Q: The target is arsenate reductase from Rhodobacterales, with this sequence: MAVNALTLWHNPRCSKSREMLALLEAEGHAPKLRLYLKEPPERAELSDLIALLGLTPRSFIRKSDPAFKAAGLAPDLTDEAALDAMLAEPRLIQRPVVVWNNTARIGRPPAPLAELFD

The starting antibody Fv is: VH: EVQLQQSGAEVVRSGASVKLSCTASGFTLNRLLVHWVKQRPEKGLEWIGWILMSGVGRYVPKFQGKATMTADTSSNTAYLQLSSLTSEDTAVYYCNAYRYRKKSAIDYWGQGTLVTVSA VL: DIVMTQSQKFMSTSVGDRVSITCKASQNVKSFLAWYQQKPGQSPKLMIYSASRRYTGVPDRFTGSGSGTDFTLTISNMQSEDLADYFCQQLESDYSTFGAGTKLELK

Modelled complex:
Amino acid sequence: MAVNALTLWHNPRCSKSREMLALLEAEGHAPKLRLYLKEPPERAELSDLIALLGLTPRSFIRKSDPAFKAAGLAPDLTDEAALDAMLAEPRLIQRPVVVWNNTARIGRPPAPLAELFD
Amino acid sequence: EVQLQQSGAEVVRSGASVKLSCTASGFTLNRLLVHWVKQRPEKGLEWIGWILMSGVGRYVPKFQGKATMTADTSSNTAYLQLSSLTSEDTAVYYCNAYRYRKKSAIDYWGQGTLVTVSA
Amino acid sequence: DIVMTQSQKFMSTSVGDRVSITCKASQNVKSFLAWYQQKPGQSPKLMIYSASRRYTGVPDRFTGSGSGTDFTLTISNMQSEDLADYFCQQLESDYSTFGAGTKLELK
Repeated sequence: MAVNALTLWHNPRCSKSREMLALLEAEGHAPKLRLYLKEPPERAELSDLIALLGLTPRSFIRKSDPAFKAAGLAPDLTDEAALDAMLAEPRLIQRPVVVWNNTARIGRPPAPLAELFD
Repeated sequence: EVQLQQSGAEVVRSGASVKLSCTASGFTLNRLLVHWVKQRPEKGLEWIGWILMSGVGRYVPKFQGKATMTADTSSNTAYLQLSSLTSEDTAVYYCNAYRYRKKSAIDYWGQGTLVTVSA
Repeated sequence: DIVMTQSQKFMSTSVGDRVSITCKASQNVKSFLAWYQQKPGQSPKLMIYSASRRYTGVPDRFTGSGSGTDFTLTISNMQSEDLADYFCQQLESDYSTFGAGTKLELK
């Protein structure tokens, strides 16, 4: 029986994602790694993550990534268009995301841990 | 007693390097971020970066190449090396070990190390 | 970088006064803001973390308030030992930044 569920939406090639993993491990956690580039999420999973963050797809999507511009996306895109874009191109998914007992936070040390743990 | 003890003041010549230390006693630096902070009277406090005892860390871009942070878990010590010193590097350098949570915080500061770069 | 602005560099005050020190962030830092006290020749001491939580041992006369971009440190019933520099620091962004400080002085 899982006592606490900790998942890290992780890109090993992203420095911020690696820093968050290192910090979680230093604090004694062993997060389950969600490697969303290797195994792209289905629509429901991604929608649920964004809702858990309290965000919208258009506020979550990585607009500054070169893939956003390369896909011809407009900054004022609809939520449905943003969700479709991230499902088609997982590089546009914001990372890292720490998920803990049905709460979530876009992770950058130290601020994300201050909001998730006592 | 809980203490972060920093190495003593340094007077070093321009172009040289210096390595500063920050040793914890009464607690372990494991599970804490160790920050390094530069203070000059007219420039205020500048954050250099942080390091975990594992060696993983982050630098502000302007300090990349200037500063190198390392750690030694066996001696409970963090280090800051400054290279290619110029007069702009004359400052007091602090180590700061902290961990903030919703309901509690740990925040310890070393006493500071004055580095003076001579021409 | 997130610029932290403390508009008053110096504030004149008297023992017993209520003093408010402000700090404005150039971007939303939520509640990830700390206040430090620093006396000459000493290292900074944490007073307030998470915008409004007092650190261990900090007297009740210190209160932090605000969120987002506008923050205030208030000292009620100012005491002579409270004469110091006070700095804010944001901890939201990838690279933490400090305000330039506000020095409390006696009138």

A: All structures and outcomes here are computed predictions, with no binding measurements behind them.

Q: Numbering each chain sequentially, with H: for heavy, L: for light and no prefix for the target, what does H:L33P in CDR-H1 do?

A: It scores above the starting design and is kept. H:Leu33 rests against the target's Leu23 and Pro110, while proline touches only Leu23. Elsewhere, H:Arg99 gains a salt bridge to Glu27 and L:Phe32 reaches Pro112, so the benefit may come from how the surrounding loops settle.

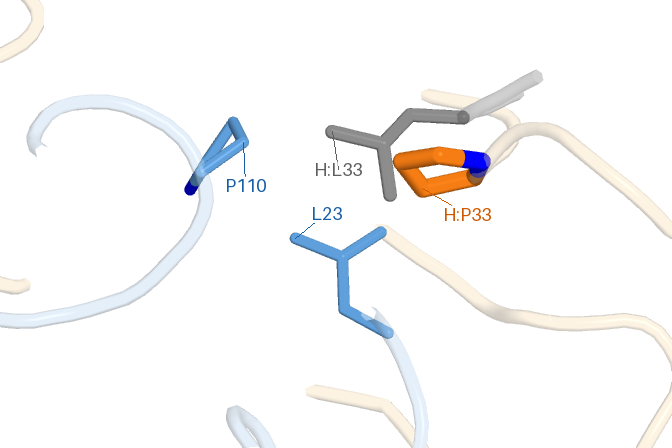
H:L33P beside Leu23 and Pro110, with the old side chain gray, the new one orange and target residues blue. Here and below, any dashes link polar atoms that lie close in one sampled model; only those that persist from model to model count as bonds in the text.

Q: What about H:L52G in CDR-H2?

A: This variant scores far below the best design so far. H:Leu52 covers Ala22, Leu23 and Ala26 on a target helix. With glycine, the binder has no reliable predicted placement, plausibly because that hydrophobic patch loses its partner.

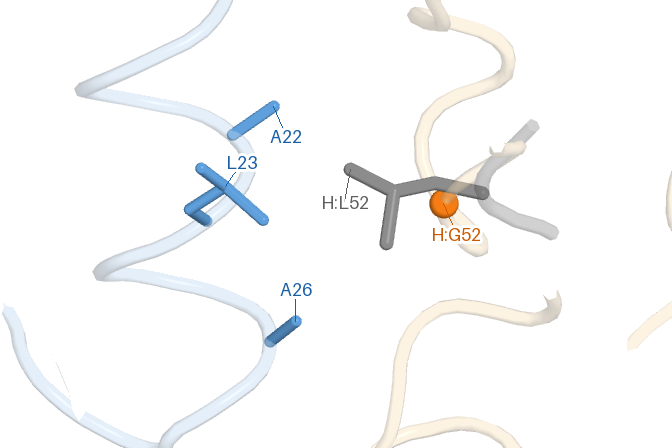
H:L52G with target residues Ala22, Leu23 and Ala26.

Q: And L:F32Y in CDR-L1?

A: It scores above the best design so far and carries forward. Phenylalanine lies against Pro112 and Glu115; tyrosine lies against Arg105 and Glu115 and hydrogen-bonds to both. The added hydroxyl seems to suit these charged neighbors. H:His35 and H:Trp47 also meet Pro110, although L:Asp94 loses its salt bridge to Arg108.

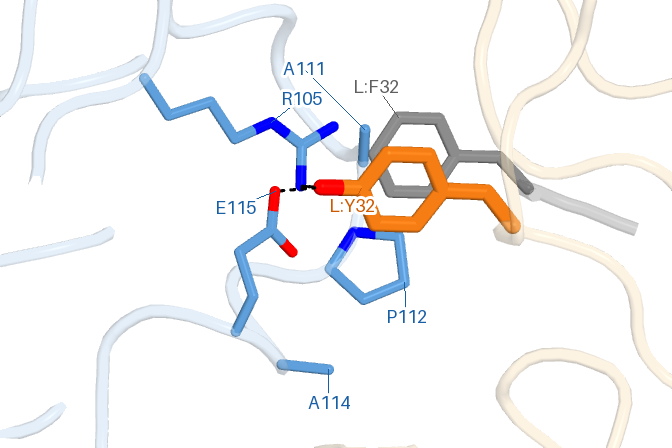
L:F32Y among target residues including Arg105, Pro112 and Glu115.

Q: How does L:L91M in CDR-L3 fare?

A: Methionine scores below leucine, which stays. L:Leu91 sits against Pro112, whereas methionine only grazes Pro110 and Ala111. The H:Tyr100 contact with Pro112 and the L:Glu92 salt bridge to Arg108 also disappear. Branched leucine probably fits here better than a flexible chain.

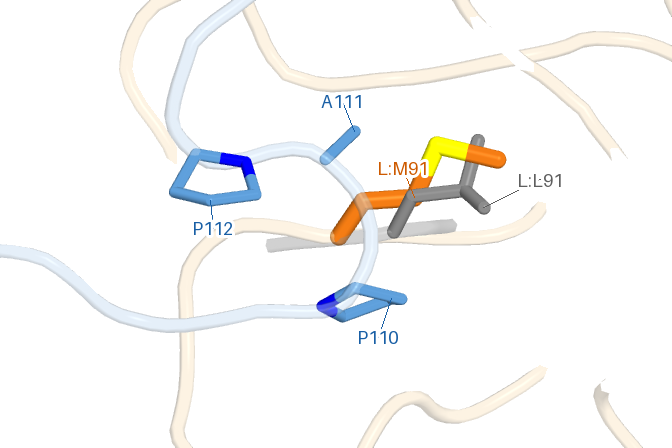
L:L91M near target residues Pro110, Ala111 and Pro112.

Q: Next door, what happens with L:E92W?

A: The score falls far below the best design so far. L:Glu92 forms salt bridges with Arg105 and Arg108, and tryptophan leaves the complex too uncertain to describe. Lost charge or added bulk could be responsible, at least in this sequence background.

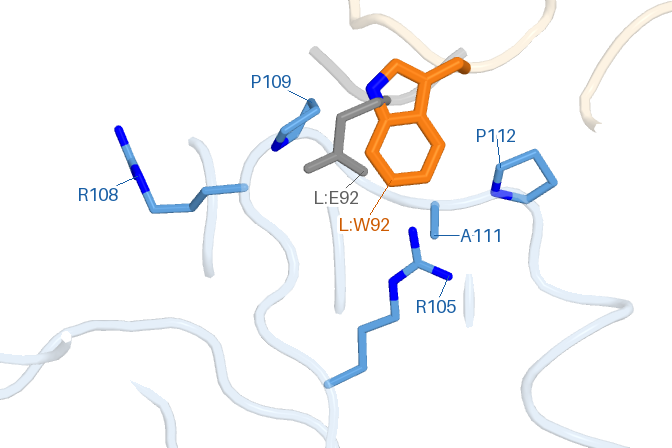
L:E92W with target residues including Arg105 and Arg108.

Q: Back in CDR-H2, what about H:L52W?

A: It also scores far below, so leucine remains. The fit against Ala22, Leu23 and Ala26 gives way to no dependable arrangement. Taken with glycine, this suggests that the helix favors a medium-sized hydrophobic partner.

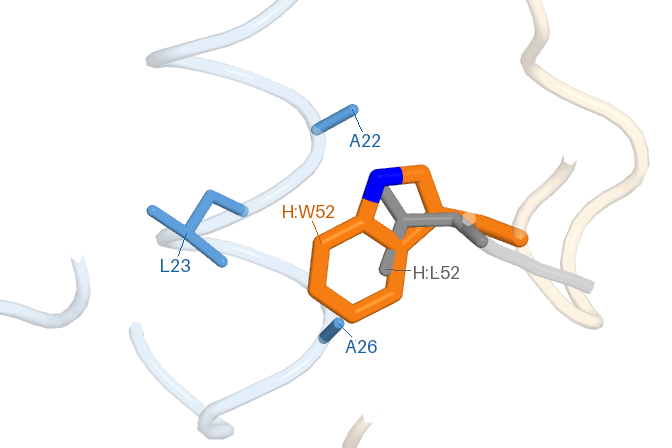
H:L52W beside target residues Ala22, Leu23 and Ala26.

Q: What does H:R58Y do in the same loop?

A: Tyrosine scores far below arginine and is dropped. H:Arg58 makes a salt bridge to Glu19 and a hydrogen bond to the Pro109 backbone. Tyrosine makes neither, leaning on Glu19 and Arg108. Contacts from other binder residues to Leu23, Pro110 and Pro112 are lost, hinting that the ring disturbs the wider interface.

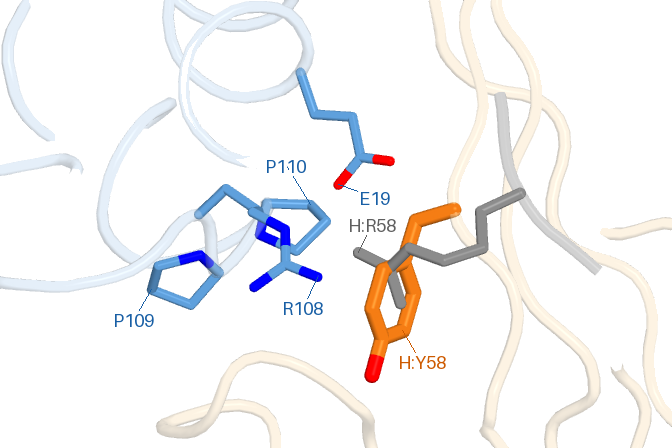
H:R58Y with target residues Glu19, Arg108, Pro109 and Pro110.

Q: And H:R58S?

A: This one scores above the best design so far and replaces it. Serine gives up the same two bonds and only brushes Lys16 and Glu19, while the L:Glu92 backbone gains a hydrogen bond to Arg105. Arginine's bonds therefore look dispensable, and a small residue may let the chains settle where a rigid ring does not.

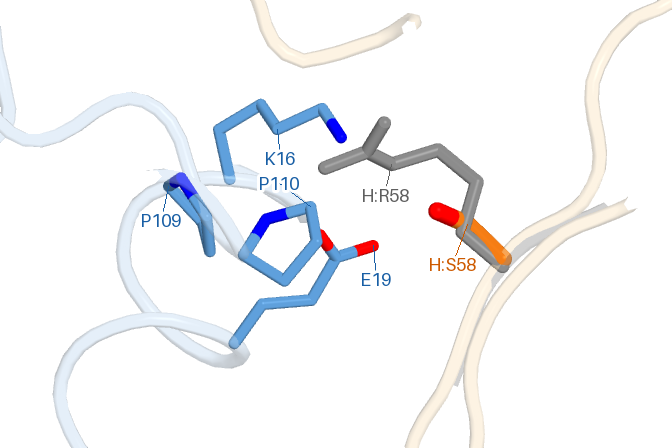
H:R58S with target residues Lys16, Glu19, Pro109 and Pro110.

Q: How about L:S93G in CDR-L3?

A: Glycine scores below serine, which is retained. Serine lightly touches Arg108 and Ala111, and glycine just reaches Pro110. However, the L:Glu92 backbone bond to Arg105 goes, and L:Asp94 switches its salt bridge from Lys16 to Arg108. Extra flexibility may shift the loop.

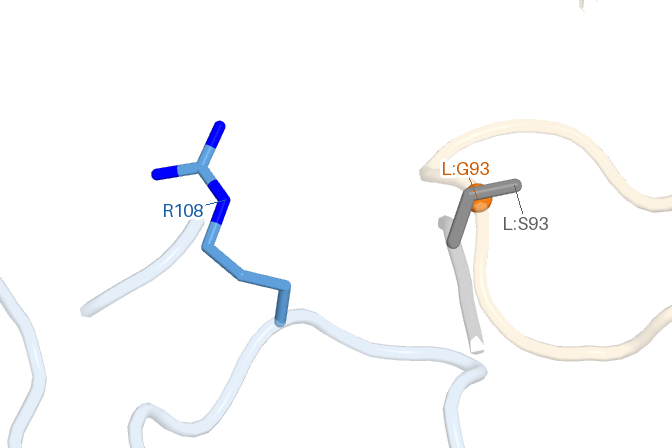
L:S93G near target residue Arg108.

Q: With H:Ser58 now in place, what does L:E92W do?

A: It scores about level with the best design so far and is not adopted. Glutamate's backbone bond to Arg105 and salt bridge to Arg108 give way to glancing contacts with those arginines and Ala111. The same mutation scores far below alongside H:Arg58, so its effect appears to depend on the other chain.

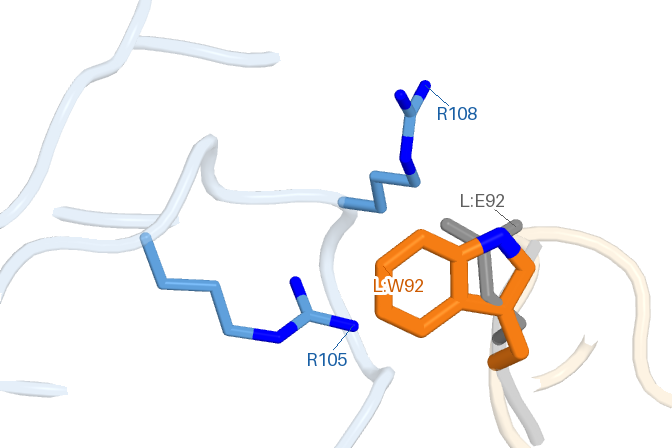
L:E92W beside target residues Arg105 and Arg108.

Q: And L:E92Q?

A: Again the score is essentially unchanged, and glutamate stays. Glutamine, similar in size but neutral, only skims Arg105, Arg108 and Ala111. Negative charge here seems unnecessary in this background.

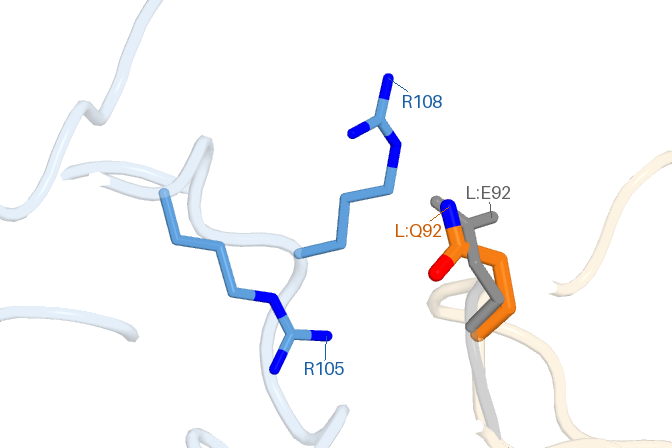
L:E92Q beside target residues Arg105 and Arg108.

Q: What about L:E92L?

A: Leucine scores far below glutamate. It loses both bonds to the arginines and hardly reaches Ala111 and Pro112. Heavy-chain contacts with Pro110, Glu27 and Ala114 go too. Since tryptophan and glutamine are tolerated, lost charge alone cannot account for this, and the contacts leave unclear why leucine differs.

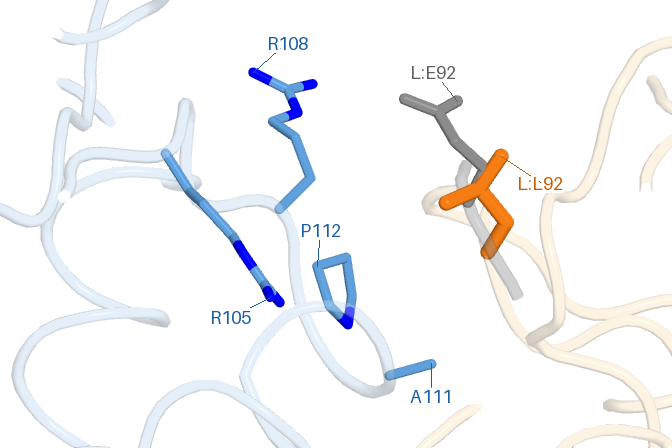
L:E92L with target residues Arg105, Arg108, Ala111 and Pro112.

Q: In CDR-H1, how does H:N30R fare?

A: The variant roughly ties with the best design so far, and asparagine stays. Either side chain only grazes Ala26, consistent with a position at the edge of the interface.

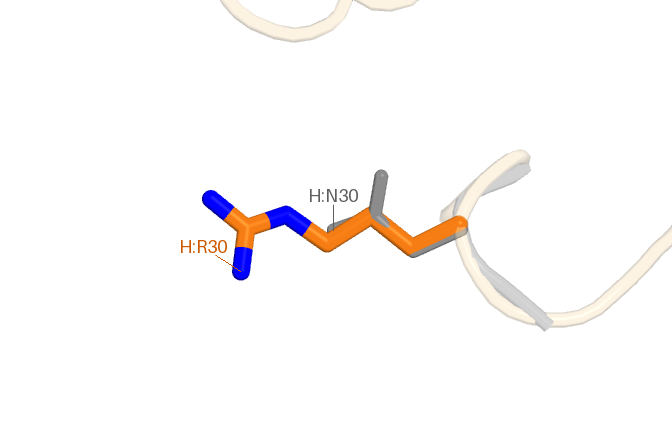
H:N30R, with no target residue close enough to be drawn.

Q: And L:Y32K in CDR-L1?

A: Lysine scores far below tyrosine. It forms a salt bridge with Glu115, but gives up tyrosine's hydrogen bond and packing with Arg105 and puts a positive charge beside it. Heavy-chain contacts with Pro110, Pro112 and Ala114 are also lost. Repulsion and the missing ring probably outweigh the new bridge.

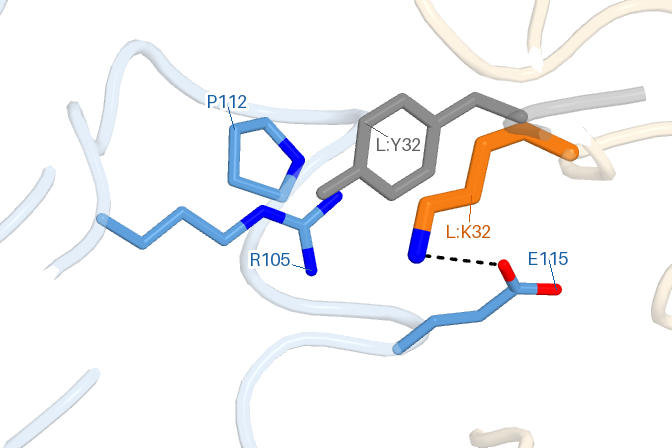
L:Y32K with target residues Arg105, Pro112 and Glu115.

Q: Which design is best overall?

A: The one combining H:L33P, L:F32Y and H:R58S, which scores far above the start and has a confidently predicted interface: VH: EVQLQQSGAEVVRSGASVKLSCTASGFTLNRLPVHWVKQRPEKGLEWIGWILMSGVGSYVPKFQGKATMTADTSSNTAYLQLSSLTSEDTAVYYCNAYRYRKKSAIDYWGQGTLVTVSA VL: DIVMTQSQKFMSTSVGDRVSITCKASQNVKSYLAWYQQKPGQSPKLMIYSASRRYTGVPDRFTGSGSGTDFTLTISNMQSEDLADYFCQQLESDYSTFGAGTKLELK

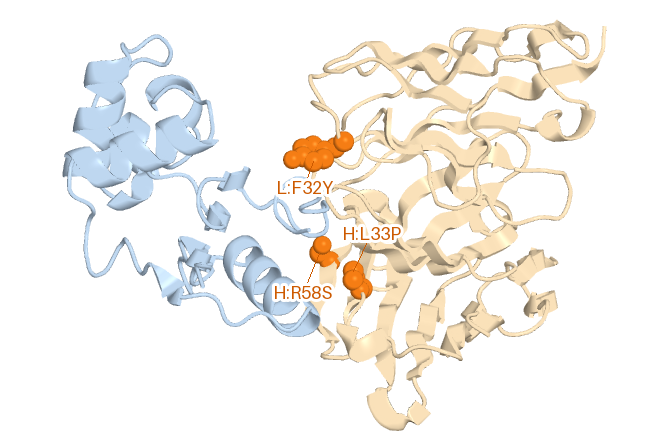
The final complex, with the target pale blue, the binder pale orange and the mutated side chains as orange spheres.

Q: What does this target want from a binder?

A: The predictions favor hydrophobic cover on two patches. H:Pro33, H:Trp50, H:Leu52 and H:Val56 line the helix around Ala22 and Leu23. On the target's loop, H:His35, H:Trp47 and H:Trp50 meet Pro110, while H:Tyr100 and L:Leu91 meet Pro112.

Complementary charges surround these patches: H:Arg101 pairs with Glu27, H:Lys102 with Asp118 and L:Asp94 with Lys16. H:Lys102 also bonds backbone to backbone with Ala114 and Phe117, though no variant tests these three binder positions.

Among the residues tried, the predictions favor proline at H:33, leucine at H:52 and L:91, a small serine at H:58, and tyrosine at L:32 to bond with both Arg105 and Glu115. Glutamate suits L:92, with glutamine or tryptophan tolerated alongside H:Ser58. They disfavor glycine or tryptophan at H:52, tyrosine at H:58, lysine at L:32, methionine at L:91, leucine at L:92 and glycine at L:93.